The target is a cyclophilin-like domain-containing protein from Bacillaceae.

Target sequence: MQDTRIKLEFNGHTVIVKMYDHPTSRDFIERLPLSLPFKDYANNEKISVLEEPLTVKDAPAGSKPSAGDLAYFSPWGNLALFYGDYDFSPGLILLGKMEEGGEHIKNMQDETIVRLEKMN

Starting binder sequence: NKGRLVVVMVRVDGDDPDLVDLSEIDEEVNDDVREVIKEALEELLETGYASSSGRYENEEYIIEVFMRRIKGEEKADVLIKVRFKGEEDLQ

Computed backbone of the complex, before any changes:
């Protein structure tokens, strides 16, 4: 399978994310393009609840997030853009890692609309 | 197999589940469900994990609780889902 990158665009910034290749990330990629509102959560991440849950087929029991991770928290059904680290989180599925522009995530204001789309 | 579904998000401030405000679902659930939710919150608050979940099922309902602790604070957010089995007769 191919290496897939997506871009996030908001407020004139672009963030490039290298996507992992597994059922959950493929499900998410198939839904793009999306425009979603994000809000801060816990001064550590920006989140947006998806209208339809992603598959959790073959997903690990949980993951330990780091700054720069794009993730999905399956119990609540939300995407998460991490700008800090946190402890191992059952139900958290890492979808990809920010390669460029991740420094712009922390200062994103609540209710900012982020456009997510495949690169190409 | 699909029954009525009630979904709510609540903030738990501190470690006392008795202080959780479940008023948003008072008209949609009975006392037994409310007690199971409180017991579930108590169990999850004791784990100390960044996130945790519980599933409680009997012949009448399925209750799922999904907790995330808020980094750096003595607070957590919990998504509560209550699915009533065989609720064709909501009278």

All structures and binding effects described here are computed predictions, and none has been measured experimentally.

## Variant 1: D77F/L79Y/K81M

D77F/L79Y/K81M is expected to reduce affinity sharply. In the starting binder, Asp77 of strand 4 hydrogen-bonds to target Tyr41 and lies against that ring and target Trp76. Binder Leu79 also touches Trp76, while Lys81 has no stable contact. The variant cannot be placed reliably on the target. Phenylalanine cannot form the aspartate's hydrogen bond, and two new rings may crowd this patch. The starting design remains the template, the best design so far and the basis of the next variant.

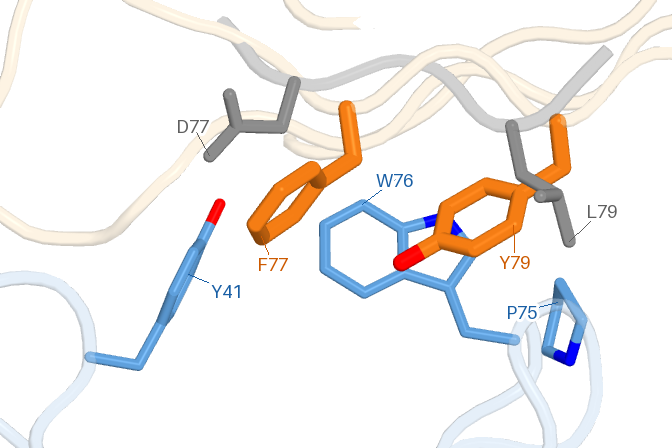
L79Y and D77F, overlaid on the template's pose near target Tyr41, Pro75 and Trp76, with old side chains gray, new ones orange and target residues blue. Throughout, dashed lines are the polar contacts of just the one model drawn; the description keeps to bonds found in a majority of the models.

## Variant 2: S51Y/R68N/K81M

With S51Y/R68N/K81M, computed binding falls steeply. The template's Arg68, on strand 3, rests against target Tyr41, Phe73 and Trp76 and forms a salt bridge with Glu45. Binder Ser51, on strand 2, touches Phe73 and hydrogen-bonds to the backbone of target Pro90. No dependable complex emerges for the variant, which is discarded. Asparagine is probably too short to replace arginine, and tyrosine may not fit the serine's space.

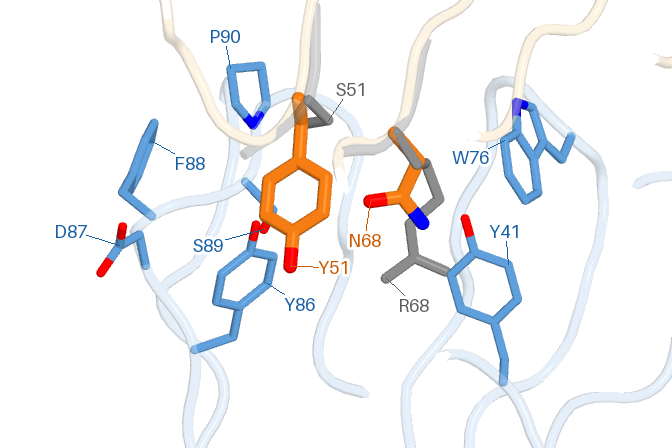
R68N and S51Y on the template's pose, with target Tyr41, Trp76 and Tyr86 through Pro90.

## Variant 3: A50Y/F66Y/K71D

A50Y/F66Y/K71D is predicted to be strongly deleterious. In the template, Ala50 sits against target Tyr86 and Asp87, while binder Phe66 touches target Pro75 and hydrogen-bonds through its backbone to Trp76. Binder Lys71 lies along target Asn44 and Tyr86, hydrogen-bonding to Asn44 and the Asp85 backbone. The variant's binding mode is unresolved, but a short, acidic side chain at 71 would plausibly lose these bonds and repel Asp85. The template is unchanged.

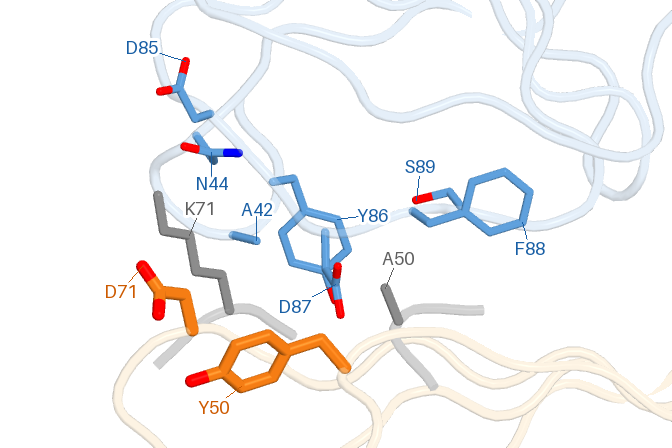
A50Y and K71D beside target Asn44 and Asp85 through Ser89.

## Variant 4: M67R/I70V/L79F

M67R/I70V/L79F brings a large drop in computed binding and is set aside. The template's Met67 only grazes target Phe73, its Ile70 touches target Ala42, and its Leu79 meets target Trp76. Without a reliable model of the new complex, the added charge, the shortened loop side chain and the bulkier ring are all possible causes.

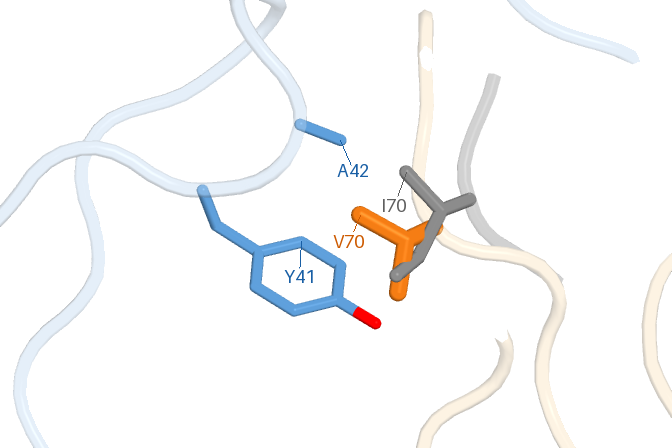
I70V superimposed on the template's pose, next to target Tyr41 and Ala42.

## Variant 5: M67V/R68Y/R69K

M67V/R68Y/R69K is expected to enhance affinity greatly. Binder Tyr68 keeps the arginine's contacts with target Tyr41, Phe73 and Trp76, adds Tyr86, and replaces the salt bridge to Glu45 with a hydrogen bond. Binder Lys69 retains a backbone hydrogen bond to Tyr86 and gains a salt bridge with target Asp87. Binder Val67 has no persistent target contact.

The interface also grows elsewhere: binder Tyr49 settles against target Phe88 and Pro90, and binder Ala50 forms a backbone-to-backbone hydrogen bond with Phe88. This broader hold on the target loop may explain the gain, although no single mutation can be credited. The variant becomes the template.

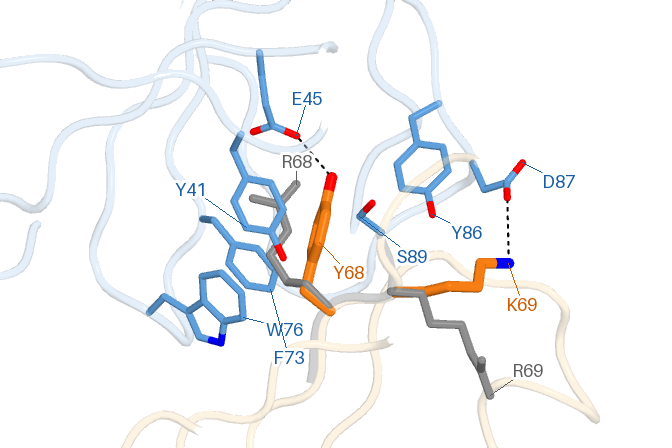
R68Y and R69K with target Tyr41, Glu45, Phe73, Trp76, Tyr86 and Asp87.

## Variant 6: F66H/Y68R/K69R

Computed binding goes down sharply with F66H/Y68R/K69R, so the template stays. No trustworthy pose is found. Both arginines were present in the starting design, which does have a defined interface, so suspicion falls on F66H. The smaller, more polar histidine may cover target Pro75 less well than phenylalanine, though this mutation is not tested alone.

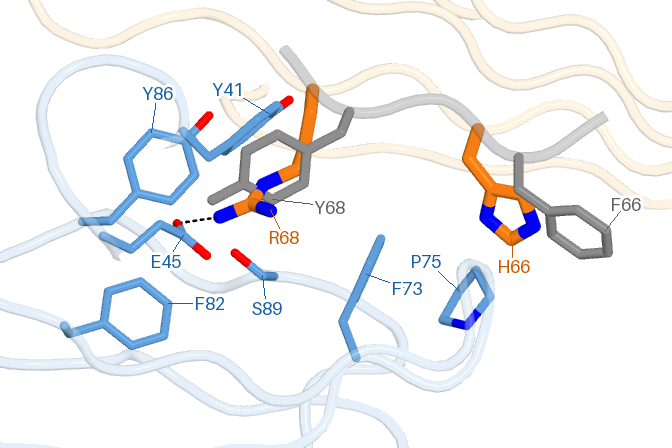
Y68R and F66H near target Tyr41, Glu45, Phe73 and Pro75.

## Variant 7: Y49W/Y68H/K71T

Y49W/Y68H/K71T is predicted to be highly deleterious and is not kept. The new contacts are uncertain, but the old ones suggest several causes. Histidine at binder position 68 may not span the target's aromatic cluster to reach Glu45, and threonine lacks the length with which binder Lys71 reaches target Asn44 and Asp85. Tryptophan at 49 may also fit less well against target Phe88 and Pro90.

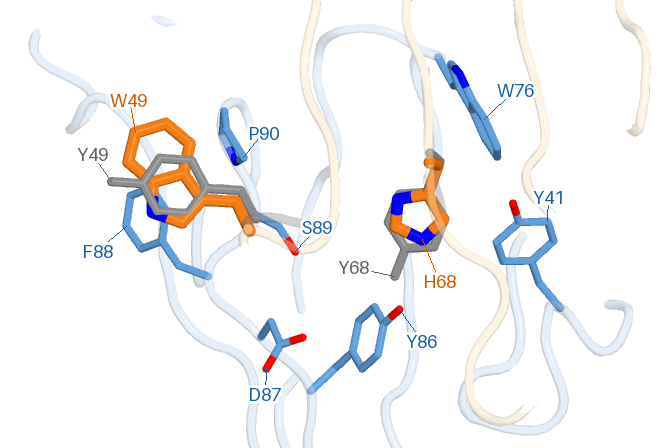
Y68H and Y49W with target Tyr41, Trp76, Tyr86, Phe88 and Pro90.

## Variant 8: S51M/I70L

S51M/I70L is expected to weaken binding severely. The variant has no well-defined position on the target. Methionine is longer than binder Ser51 and has no hydroxyl to offer the backbone of target Pro90, which makes it a plausible cause. However, leucine at 70 could also disturb the contact with target Ala42. Neither mutation is retained.

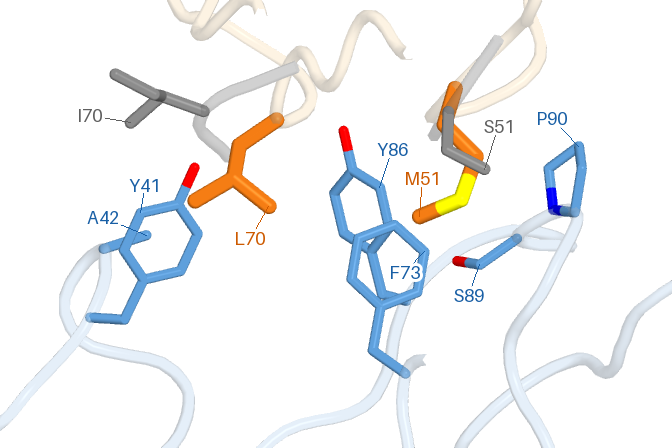
S51M and I70L near target Ala42, Phe73 and Pro90.

## Variant 9: N30H/E46A/K69R

With N30H/E46A/K69R, computed binding goes up. Binder Arg69 preserves the backbone hydrogen bond to target Tyr86 and the salt bridge with Asp87, and adds another hydrogen bond to Tyr86. Its broad guanidinium group probably serves two neighbors more readily than lysine's amine. Binder positions 30 and 46, in helix 1, make no stable target contact before or after, although indirect effects remain possible. All three mutations enter the template.

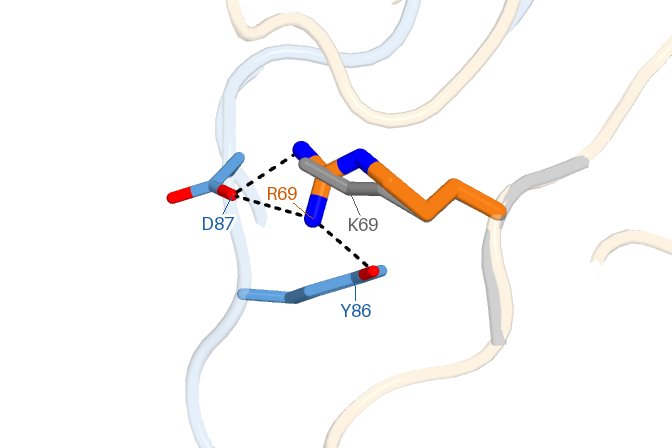
K69R beside target Tyr86 and Asp87.

## Variant 10: S51D/Y68W/D77M

A large loss of affinity is predicted for S51D/Y68W/D77M, leaving the template as it is. The complex cannot be modelled with confidence. Each mutation replaces a hydrogen-bonding binder residue: Ser51, Tyr68 and Asp77 bond to target Pro90, Glu45 and Tyr41, respectively. Those bonds may be lost, and a negative charge against target Phe73 is likely to be costly.

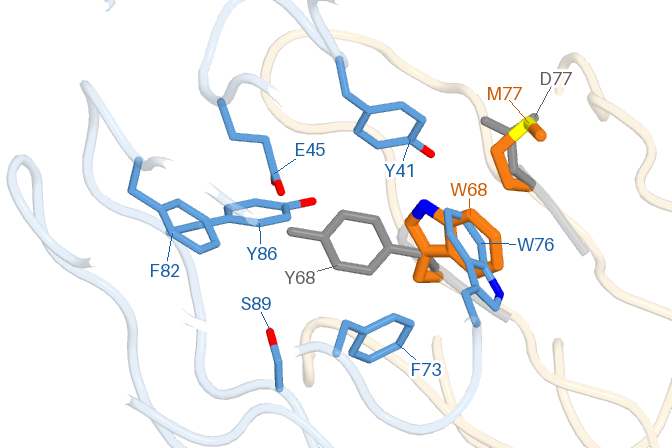
Y68W and D77M overlaid on the template's pose, with target Tyr41, Glu45, Phe73 and Trp76.

## Variant 11: G14F/Y68R

G14F/Y68R is predicted to be beneficial and becomes the template. Binder Arg68 again lies against target Tyr41, Phe73 and Trp76, recovering the salt bridge with Glu45 while giving up the contact with Tyr86. Binder Ile70 loses its packing against target Ala42, and the binder's loop position 14 has no lasting target contact as either glycine or phenylalanine.

The salt bridge may outweigh the lost packing, or Phe14 may act indirectly; the contacts do not settle this. Position 68 has now changed in both directions within improved variants, so neither arginine nor tyrosine is shown to be superior.

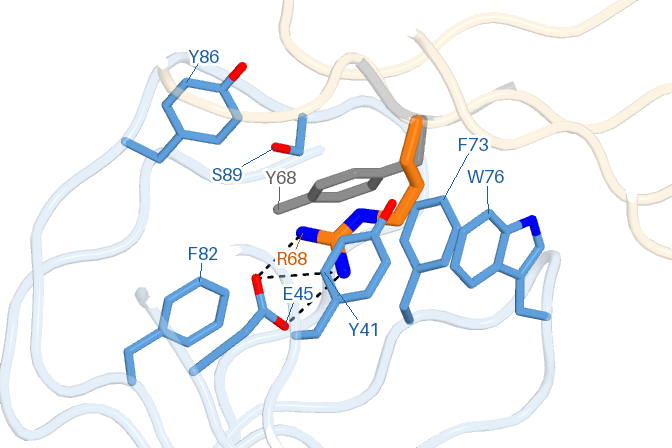
Y68R among target Tyr41, Glu45, Phe73, Trp76 and Tyr86.

## Variant 12: Y49R/I70L/L79W

Y49R/I70L/L79W lowers computed binding substantially and is dropped. No convincing bound arrangement is obtained. Arginine removes the binder ring that lies against target Phe88 and Pro90, and tryptophan at 79 may be too large beside target Trp76. Binder Ile70 now only brushes the target, but I70L also occurs in variant 8 and cannot be assumed harmless.

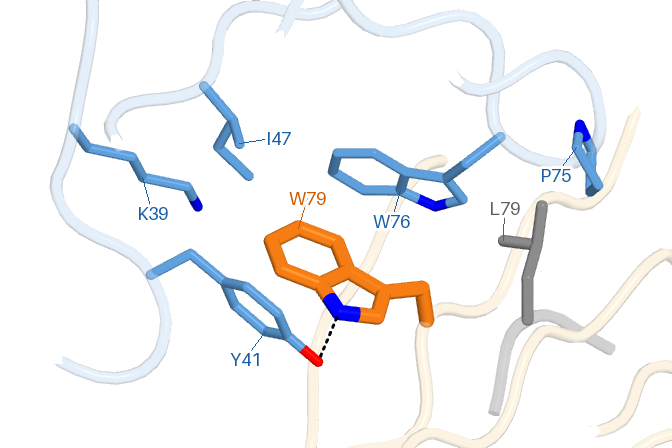
L79W near target Tyr41, Pro75 and Trp76.

## Variant 13: G48Y/A50K

G48Y/A50K is expected to reduce affinity greatly. The binder adopts a different pose, in which its Lys50 touches target Tyr86 and forms a salt bridge with Asp87 but lacks the alanine's backbone hydrogen bond with target Phe88. Binder Tyr48 finds no stable contact, whereas glycine lightly touches Asp87. The larger side chains may prevent the two backbones from pairing, a loss that the new salt bridge apparently cannot offset. The template stands.

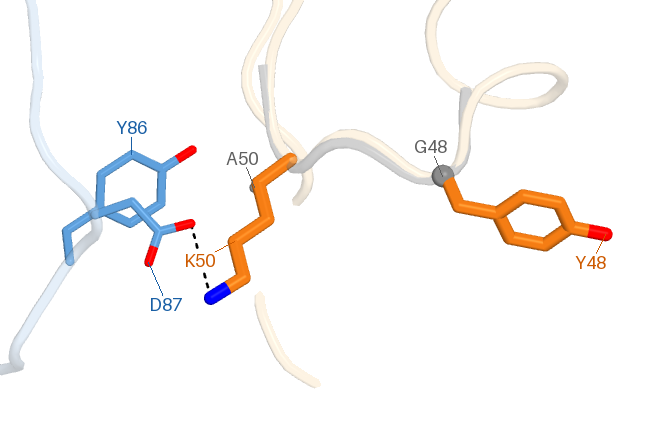
A50K and G48Y by target Tyr86 and Asp87, with the template superimposed on the new pose.

## Variant 14: S51A/R68Q/D77K

For S51A/R68Q/D77K, the predicted effect is strongly deleterious, and nothing is carried forward. Although the variant's placement is uncertain, it probably loses several polar interactions. Alanine has no hydroxyl for the backbone of target Pro90, neutral glutamine cannot form a salt bridge with target Glu45, and lysine reverses the charge beside target Tyr41.

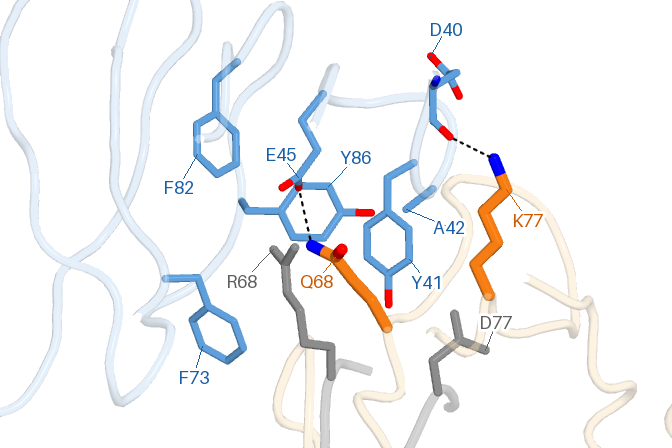
R68Q and D77K with target Tyr41, Glu45 and Phe73.

## Variant 15: D77K/L79V

Computed binding goes down with D77K/L79V. Binder Lys77 still lies against target Tyr41 and Trp76, and binder Val79 still touches Trp76, but the hydrogen bond from position 77 to Tyr41 disappears. Unlike aspartate, a charged lysine side chain cannot accept a bond from the tyrosine hydroxyl.

Elsewhere, binder Arg68 gains a backbone hydrogen bond to Tyr41 and binder Ile70 regains its contact with target Ala42, while binder Arg69 and Lys71 lose their backbone bonds to target Tyr86. The lost hydrogen bonds appear to matter more than the gains, and the template is retained.

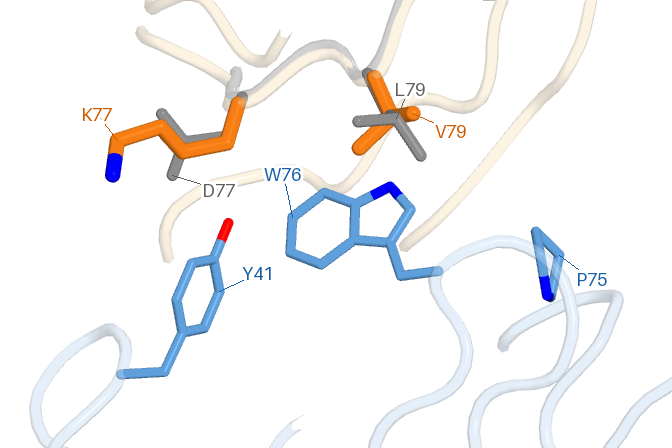
D77K and L79V beside target Tyr41, Pro75 and Trp76.

## Variant 16: A50Y/R68F/D77W

A50Y/R68F/D77W is expected to cause a large loss of affinity and is rejected. It yields no reliable complex. Phenylalanine at binder position 68 offers target Glu45 neither a charge nor a hydroxyl, and large rings at 50 and 77 may crowd the target near Asp87 and Tyr41. An aromatic target surface does not necessarily favor more aromatic partners.

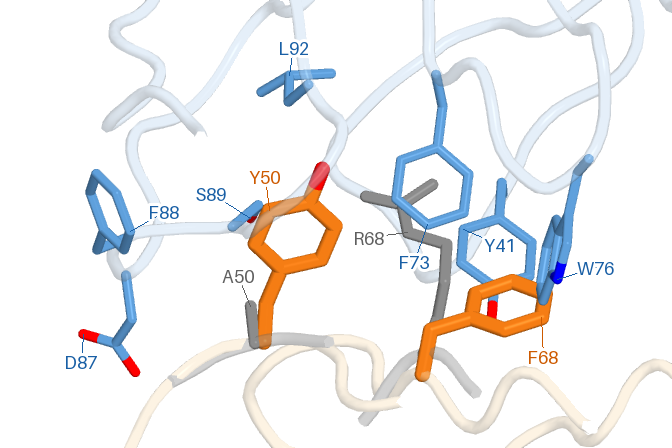
R68F and A50Y on the template's pose, with target Tyr41, Phe73, Trp76, Asp87 and Phe88.

## What the target favors

The best design is variant 11, whose predicted binding is far better than that of the starting design.

Final binder sequence: NKGRLVVVMVRVDFDDPDLVDLSEIDEEVHDDVREVIKEALEELLATGYASSSGRYENEEYIIEVFVRRIKGEEKADVLIKVRFKGEEDLQ

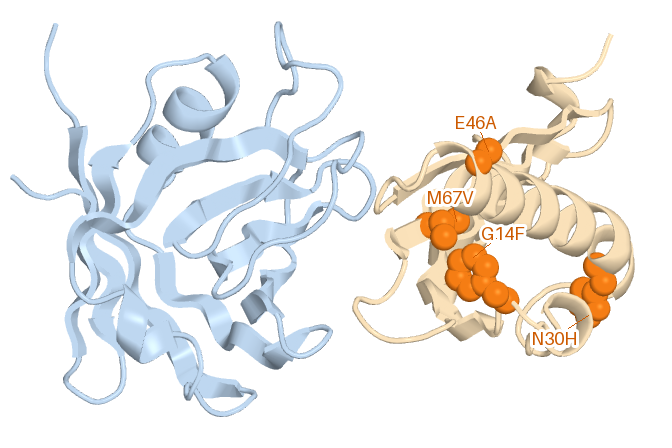
The final complex, with the target pale blue, the binder pale orange and the side chains that differ from the start as orange spheres.

Its net mutations are G14F/N30H/E46A/M67V, since positions 68 and 69 have returned to arginine. None of the four new residues makes a stable target contact, yet the confidently modelled interface is broader along target Tyr86 through Pro90. Their effect is presumably indirect, perhaps through the binder's conformation.

At the center of the interface, the predictions favor arginine or tyrosine at binder position 68, each able to lie against target Tyr41, Phe73 and Trp76 while giving Glu45 a polar partner. Nearby, they favor keeping binder Asp77 to hydrogen-bond with target Tyr41, and the hydrophobic binder residues Met9, Phe66 and Leu79 to cover target Pro75 and Trp76.

Along the target loop, the favored binder has an aromatic Tyr49 against target Phe88 and Pro90, a small Ala50 that permits backbone pairing, and a compact, hydrogen-bonding Ser51. It also has long, basic side chains at 69, preferably arginine, for target Tyr86 and Asp87, and at 71 for target Asn44 and the Asp85 backbone.

The predictions disfavor added bulk at binder positions 48, 50 and 51, aromatic rings at 79, replacement of Asp77 or Lys71, and residues at 68 that are unlikely to engage target Glu45. Because every variant combines mutations, these preferences are inferences from groups of changes.